Engineer: The target is large ribosomal subunit protein uL18 from Aquifex aeolicus: MPRLKTRREKRLRRHKRIRKKVFGTPERPRLCVYRSLKHFYAQIIDDTIGHTLVSASTLDPEFEKITGKRGGKSIKDAEVVAEIIARRALEKGIKKVVFDRGGFKYHGKIKAFADKCREMGLEF

The starting binder is a nanobody, numbered sequentially rather than by an antibody scheme: EVQLLESGGGEVQPGGSLRLSCAASGFTVSSYYMSWYRQAPGKQREWVSTINPDGNTYYAESVKGRFTISRDNAKNTLYLQMSSLRAEDTAVYYCAARKLEYSYIFGLIKPAPIYWGQGTLVTVKP

Where does it sit?

Analyst: All structures and binding effects here are computed, not measured, and may be mistaken. Binder Y33, T50 and Y58 gather around F23 in a target loop, while framework W47 lies against target T25, P26 and T48. CDR3 reaches across helix residues H15 and R19 to target strands carrying R30, Y41, Q43 and I45. Each candidate is compared with the reference, the best design so far.

Engineer: Could T50F in CDR2 give the binder a tighter hold?

Analyst: No, a looser hold is predicted. Threonine rests against target F23, and with phenylalanine the binder has no reliable placement. The ring may be too bulky for that space.

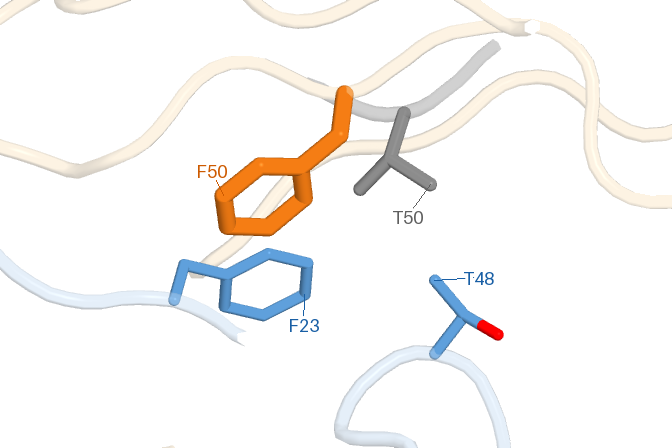
T50F beside target F23 and T48, with the old side chain gray, the new one orange and target residues blue. The close-ups each come from a single predicted structure, whose polar contacts are dashed; the discussion ignores those that don't recur across predictions.

Engineer: Tighter or looser binding after Y102W in CDR3?

Analyst: Looser, by prediction. Tyrosine lies along target R19, whereas tryptophan leaves the binding arrangement uncertain. Either ring can stack with arginine, so the larger size or missing hydroxyl may be responsible.

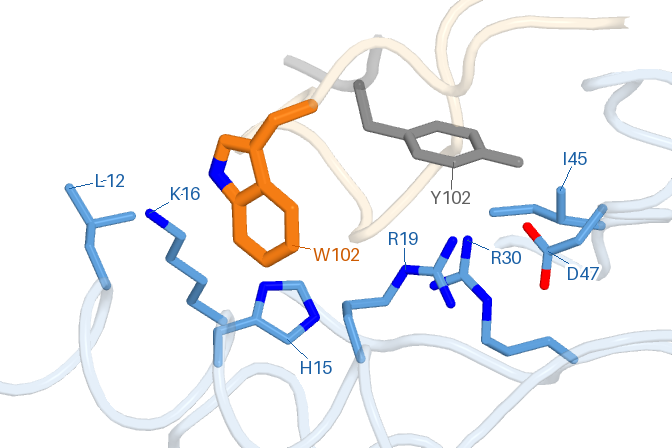
Y102W laid onto the reference pose, near target H15, K16 and R19.

Engineer: Would you expect F106I in CDR3 to help the binder engage?

Analyst: No, predicted engagement seems unaffected. Isoleucine gives up the ring's contact with target Y41, and binder Y104 leaves target H15. Binder R98 gains a hydrogen bond to the target's T48 backbone, which may compensate.

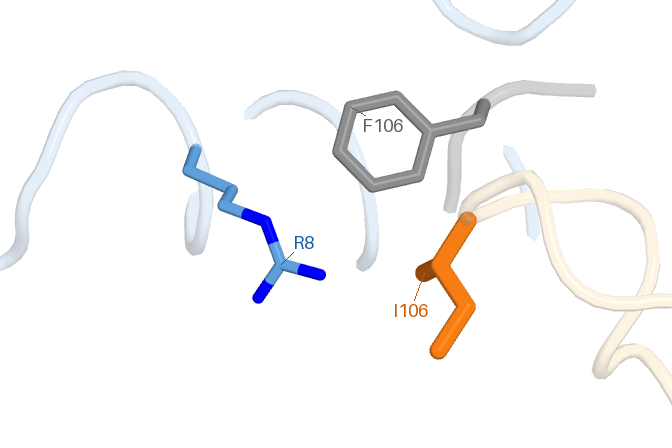
F106I with target R8, the old binder laid onto the new pose.

Engineer: Could neighboring G107L tighten the hold?

Analyst: No, the modelled hold stays similar. Glycine's backbone hydrogen bond to target Q43 gives way to a glancing contact, and the pose shifts. Binder I105 and F106 meet target Y34 while binder Y104 loses target H15, apparently an even trade.

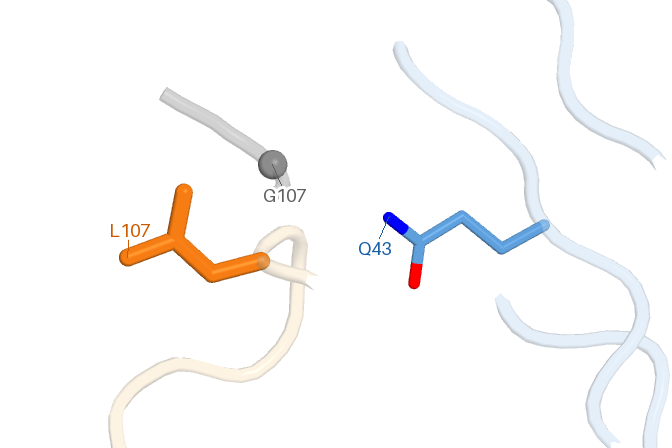
G107L with target Q43, the old binder laid onto the new pose.

Engineer: Tighter or looser after S35Q in CDR1?

Analyst: Looser is the prediction. Serine only grazes target T48, and glutamine yields no convincing complex. There may be too little room for the longer side chain.

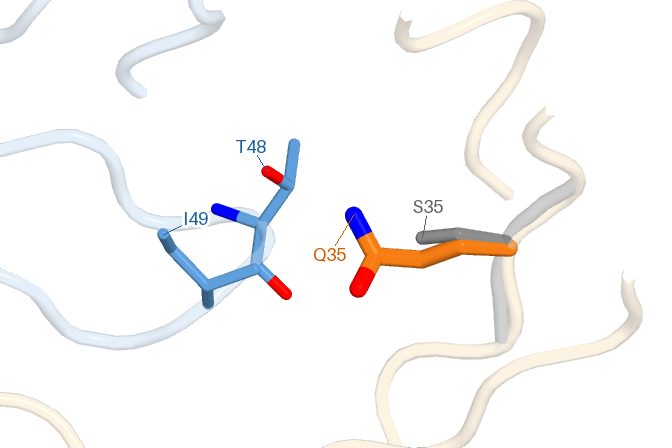
S35Q laid onto the reference pose, near target T48 and I49.

Engineer: Should I114L in CDR3 help engagement?

Analyst: No, little change is expected. Isoleucine leans on target I49, while leucine just brushes target T48, suggesting that the I49 contact contributes little.

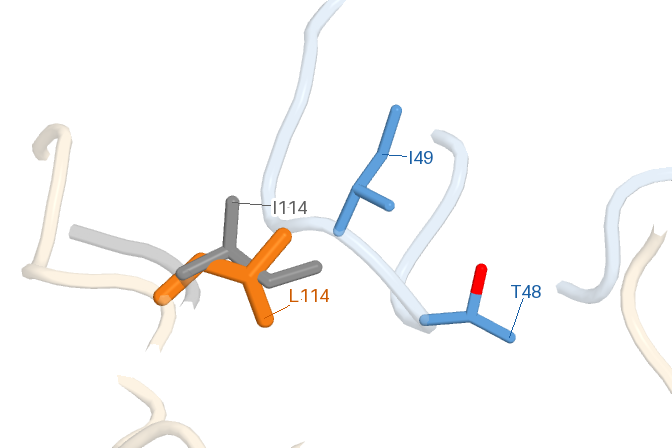
I114L near target T48 and I49.

Engineer: Could Y58A in CDR2 give a tighter hold?

Analyst: No, the predicted hold is far looser. Tyrosine presses against target F23, and with alanine the binder cannot be placed confidently. A methyl group probably cannot replace the ring's broad contact surface.

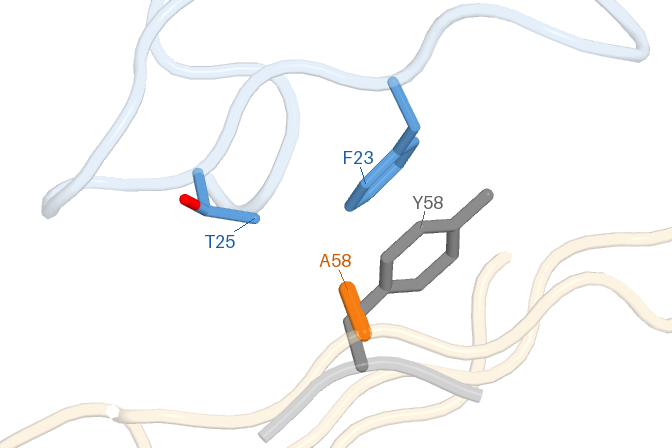
Y58A near target F23 and T25.

Engineer: Tighter or looser after N52I, also in CDR2?

Analyst: Tighter, as modelled, so this candidate replaces the starting design as the reference. Asparagine has no lasting contact, but isoleucine nestles against target K21 and F23, plausibly suiting the lysine's hydrocarbon stem and the aromatic ring. Binder P53 now meets target K20, binder D54 forms a backbone hydrogen bond with that lysine, and binder L100's backbone bonds to target R19. The gain comes despite binder Y37 and E61 losing hydrogen bonds to target T48 and E27.

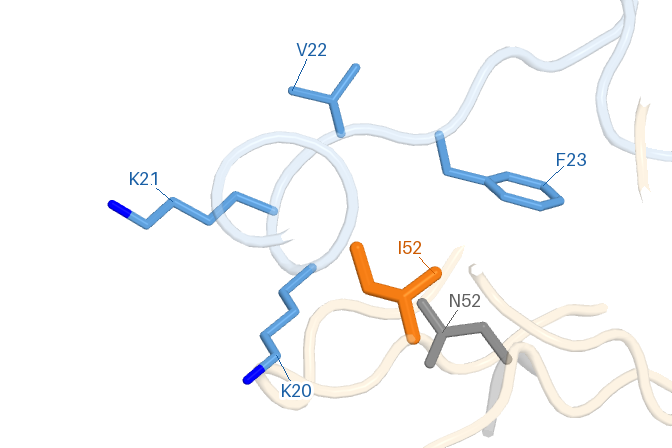
N52I beside target K20, K21, V22 and F23.

Engineer: Would you expect I52D to help?

Analyst: No, it is predicted to hinder engagement greatly. Isoleucine's fit against target K21 and F23 gives way to an unsettled complex. Despite the nearby lysines, burying a carboxylate beside that ring is probably costly.

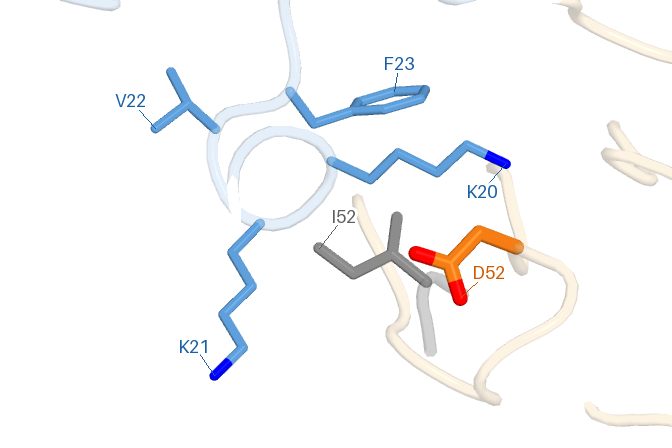
I52D beside target K20, K21, V22 and F23.

Engineer: Could I114V tighten the hold?

Analyst: No, the computed hold stays similar. In this reference, binder I114 already lacks a steady partner, and valine finds none. The bond from binder L100 to target R19 disappears without evident cost.

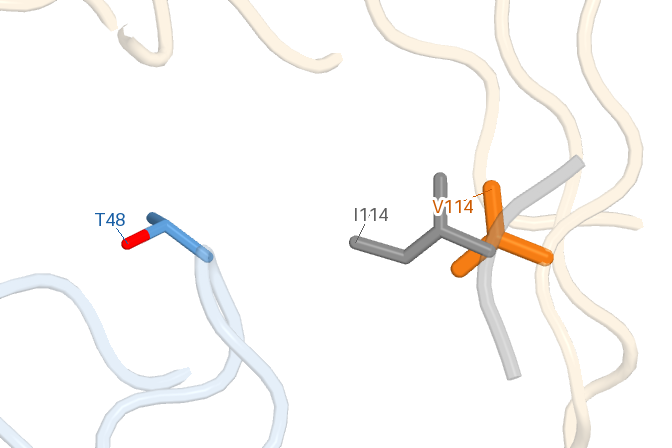
I114V near target T48.

Engineer: Tighter or looser after L108Q in CDR3?

Analyst: Neither, really, in the prediction. Leucine sits against target Q43, while glutamine hardly reaches it, so that packing seems dispensable here.

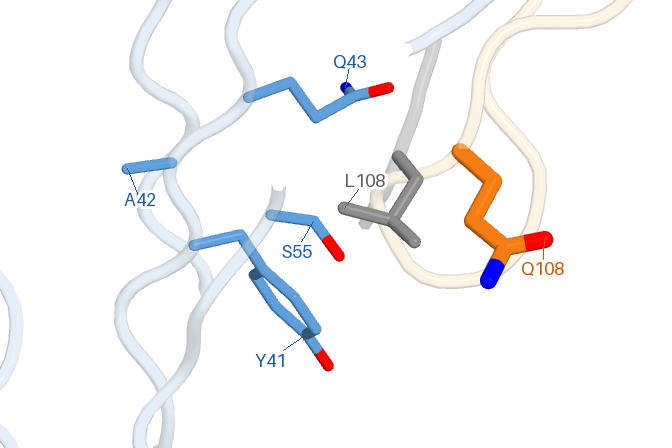
L108Q near target Y41, Q43 and S55.

Engineer: Would T50N help the binder engage?

Analyst: No, engagement is expected to suffer badly. Asparagine still touches target F23, but the pose shifts. Binder I52 loses target K21, and binder P53 and D54 lose target K20, although binder Y37 and E61 regain their hydrogen bonds. Together with T50F, this suggests that threonine's compact, branched shape matters.

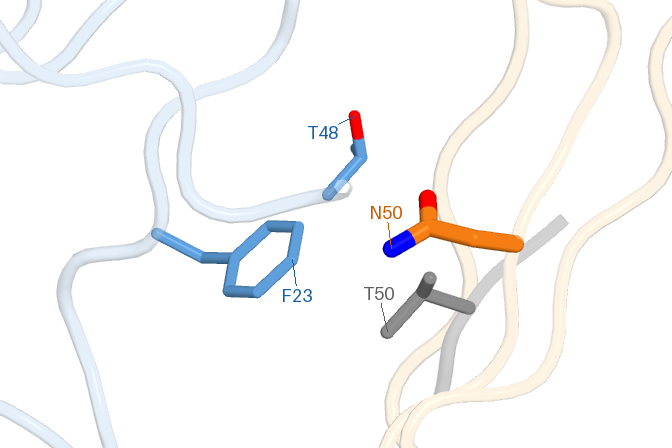
T50N beside target F23 and T48.

Engineer: Could I52K give a tighter hold?

Analyst: No, a looser one is predicted. Lysine keeps contact with target F23 but not K21, and the shifted pose separates binder P53 and D54 from target K20. Repulsion from those target lysines may contribute, but since aspartate also fares poorly, the position probably prefers a nonpolar side chain.

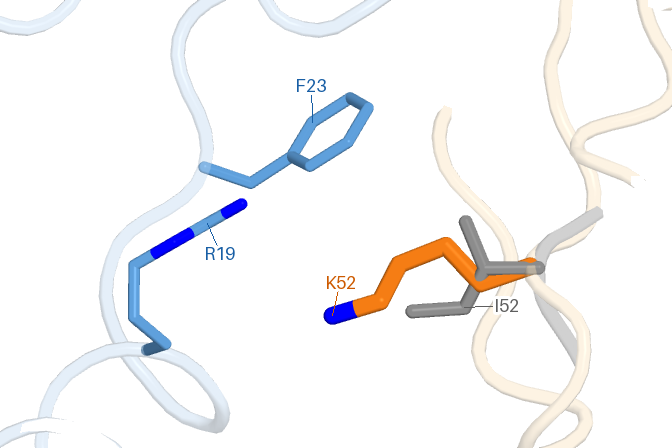
I52K with target R19 and F23, the old binder laid onto the new pose.

Engineer: Tighter or looser after F106L?

Analyst: Neither, as computed. Phenylalanine only skims target Y41 in this reference, and leucine does likewise. As with F106I, the ring appears unnecessary.

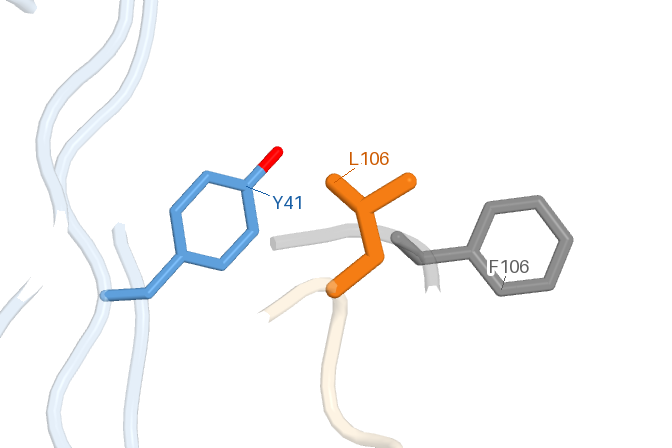
F106L near target Y41.

Engineer: Would you expect K99E in CDR3 to help?

Analyst: Yes, it is predicted to help, making N52I+K99E the reference. Neither side chain contacts the target steadily, so contacts do not explain this. Reversing the charge might suit a target so rich in lysine and arginine.

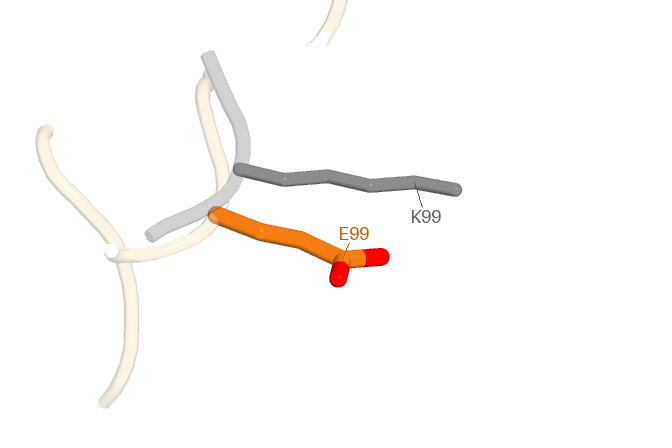
K99E, with no target residue close enough to draw.

Engineer: Could P111E in CDR3 tighten the hold?

Analyst: Yes, a tighter hold is predicted, and the mutation joins the reference. Proline scarcely reaches target G50. Glutamate settles against it and forms salt bridges with target R19 and R30, which probably outweigh the nearby negative charge of target D47. Binder Y102 also gains packing and a hydrogen bond with target H15, and binder L108 meets target S55.

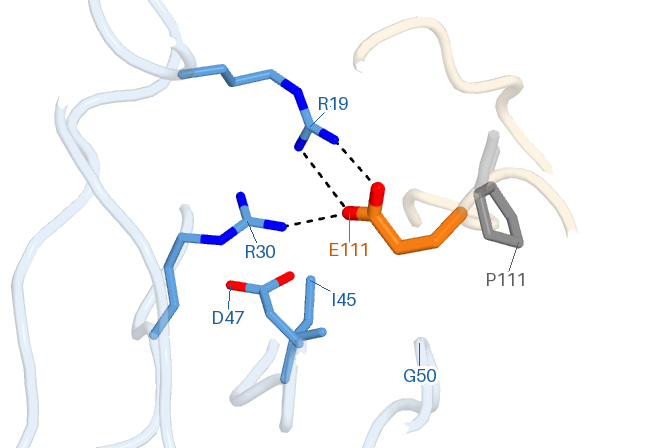
P111E among target R19, R30, D47 and G50.

Engineer: Tighter or looser after I109G in CDR3?

Analyst: Looser, by prediction, so isoleucine stays. It covers target I45 and bonds through its backbone to target Q43, whereas glycine keeps only a faint touch on Q43. Binder L108 also loses target Q43 and S55, and binder Y104 loses its hydrogen bond to target R11. Glycine probably both removes hydrophobic surface and slackens the loop.

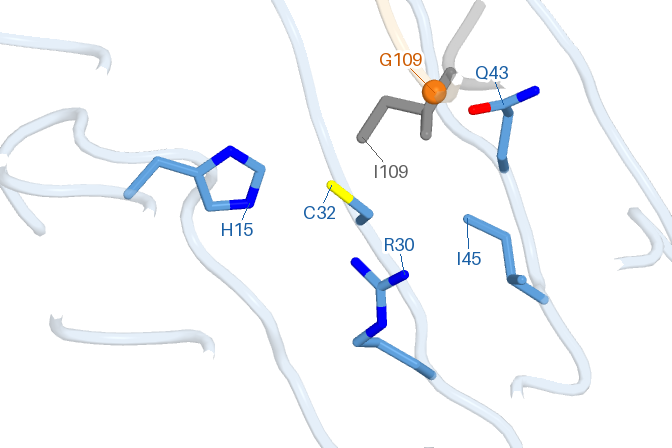
I109G near target C32, Q43 and I45.

Engineer: Which design is best overall?

Analyst: N52I+K99E+P111E, which is predicted to bind far better than the start and has a confidently modelled interface: EVQLLESGGGEVQPGGSLRLSCAASGFTVSSYYMSWYRQAPGKQREWVSTIIPDGNTYYAESVKGRFTISRDNAKNTLYLQMSSLRAEDTAVYYCAARELEYSYIFGLIKEAPIYWGQGTLVTVKP

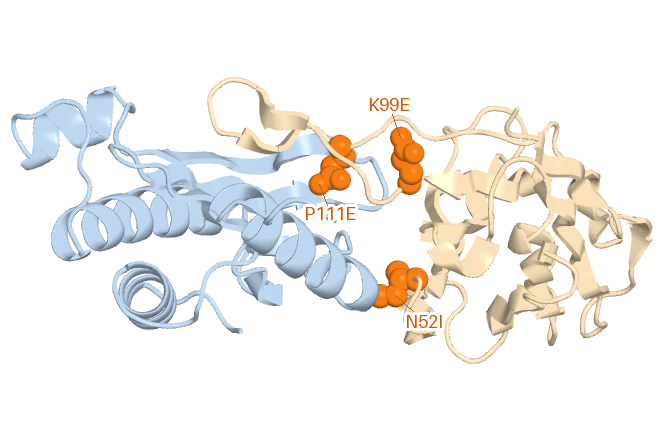
The final complex, with the target pale blue, the binder pale orange and the N52I+K99E+P111E side chains as orange spheres.

Engineer: What does this target want from a binder?

Analyst: The predictions favor a snug enclosure of target F23, using compact threonine at binder position 50, nonpolar isoleucine at 52 and aromatic tyrosine at 58. Binder Y33 and W47 also contact that target loop, though neither is tested. In CDR3, they favor glutamate at 111 between target R19 and R30, glutamate over lysine at 99, tyrosine over tryptophan at 102, and hydrophobic isoleucine at 109 against target I45.

Binder positions 106, 107, 108 and 114 tolerate the mutations tried. The predictions argue against glutamine at 35, phenylalanine or asparagine at 50, either charge at 52, and stripping down the side chains at 58 or 109.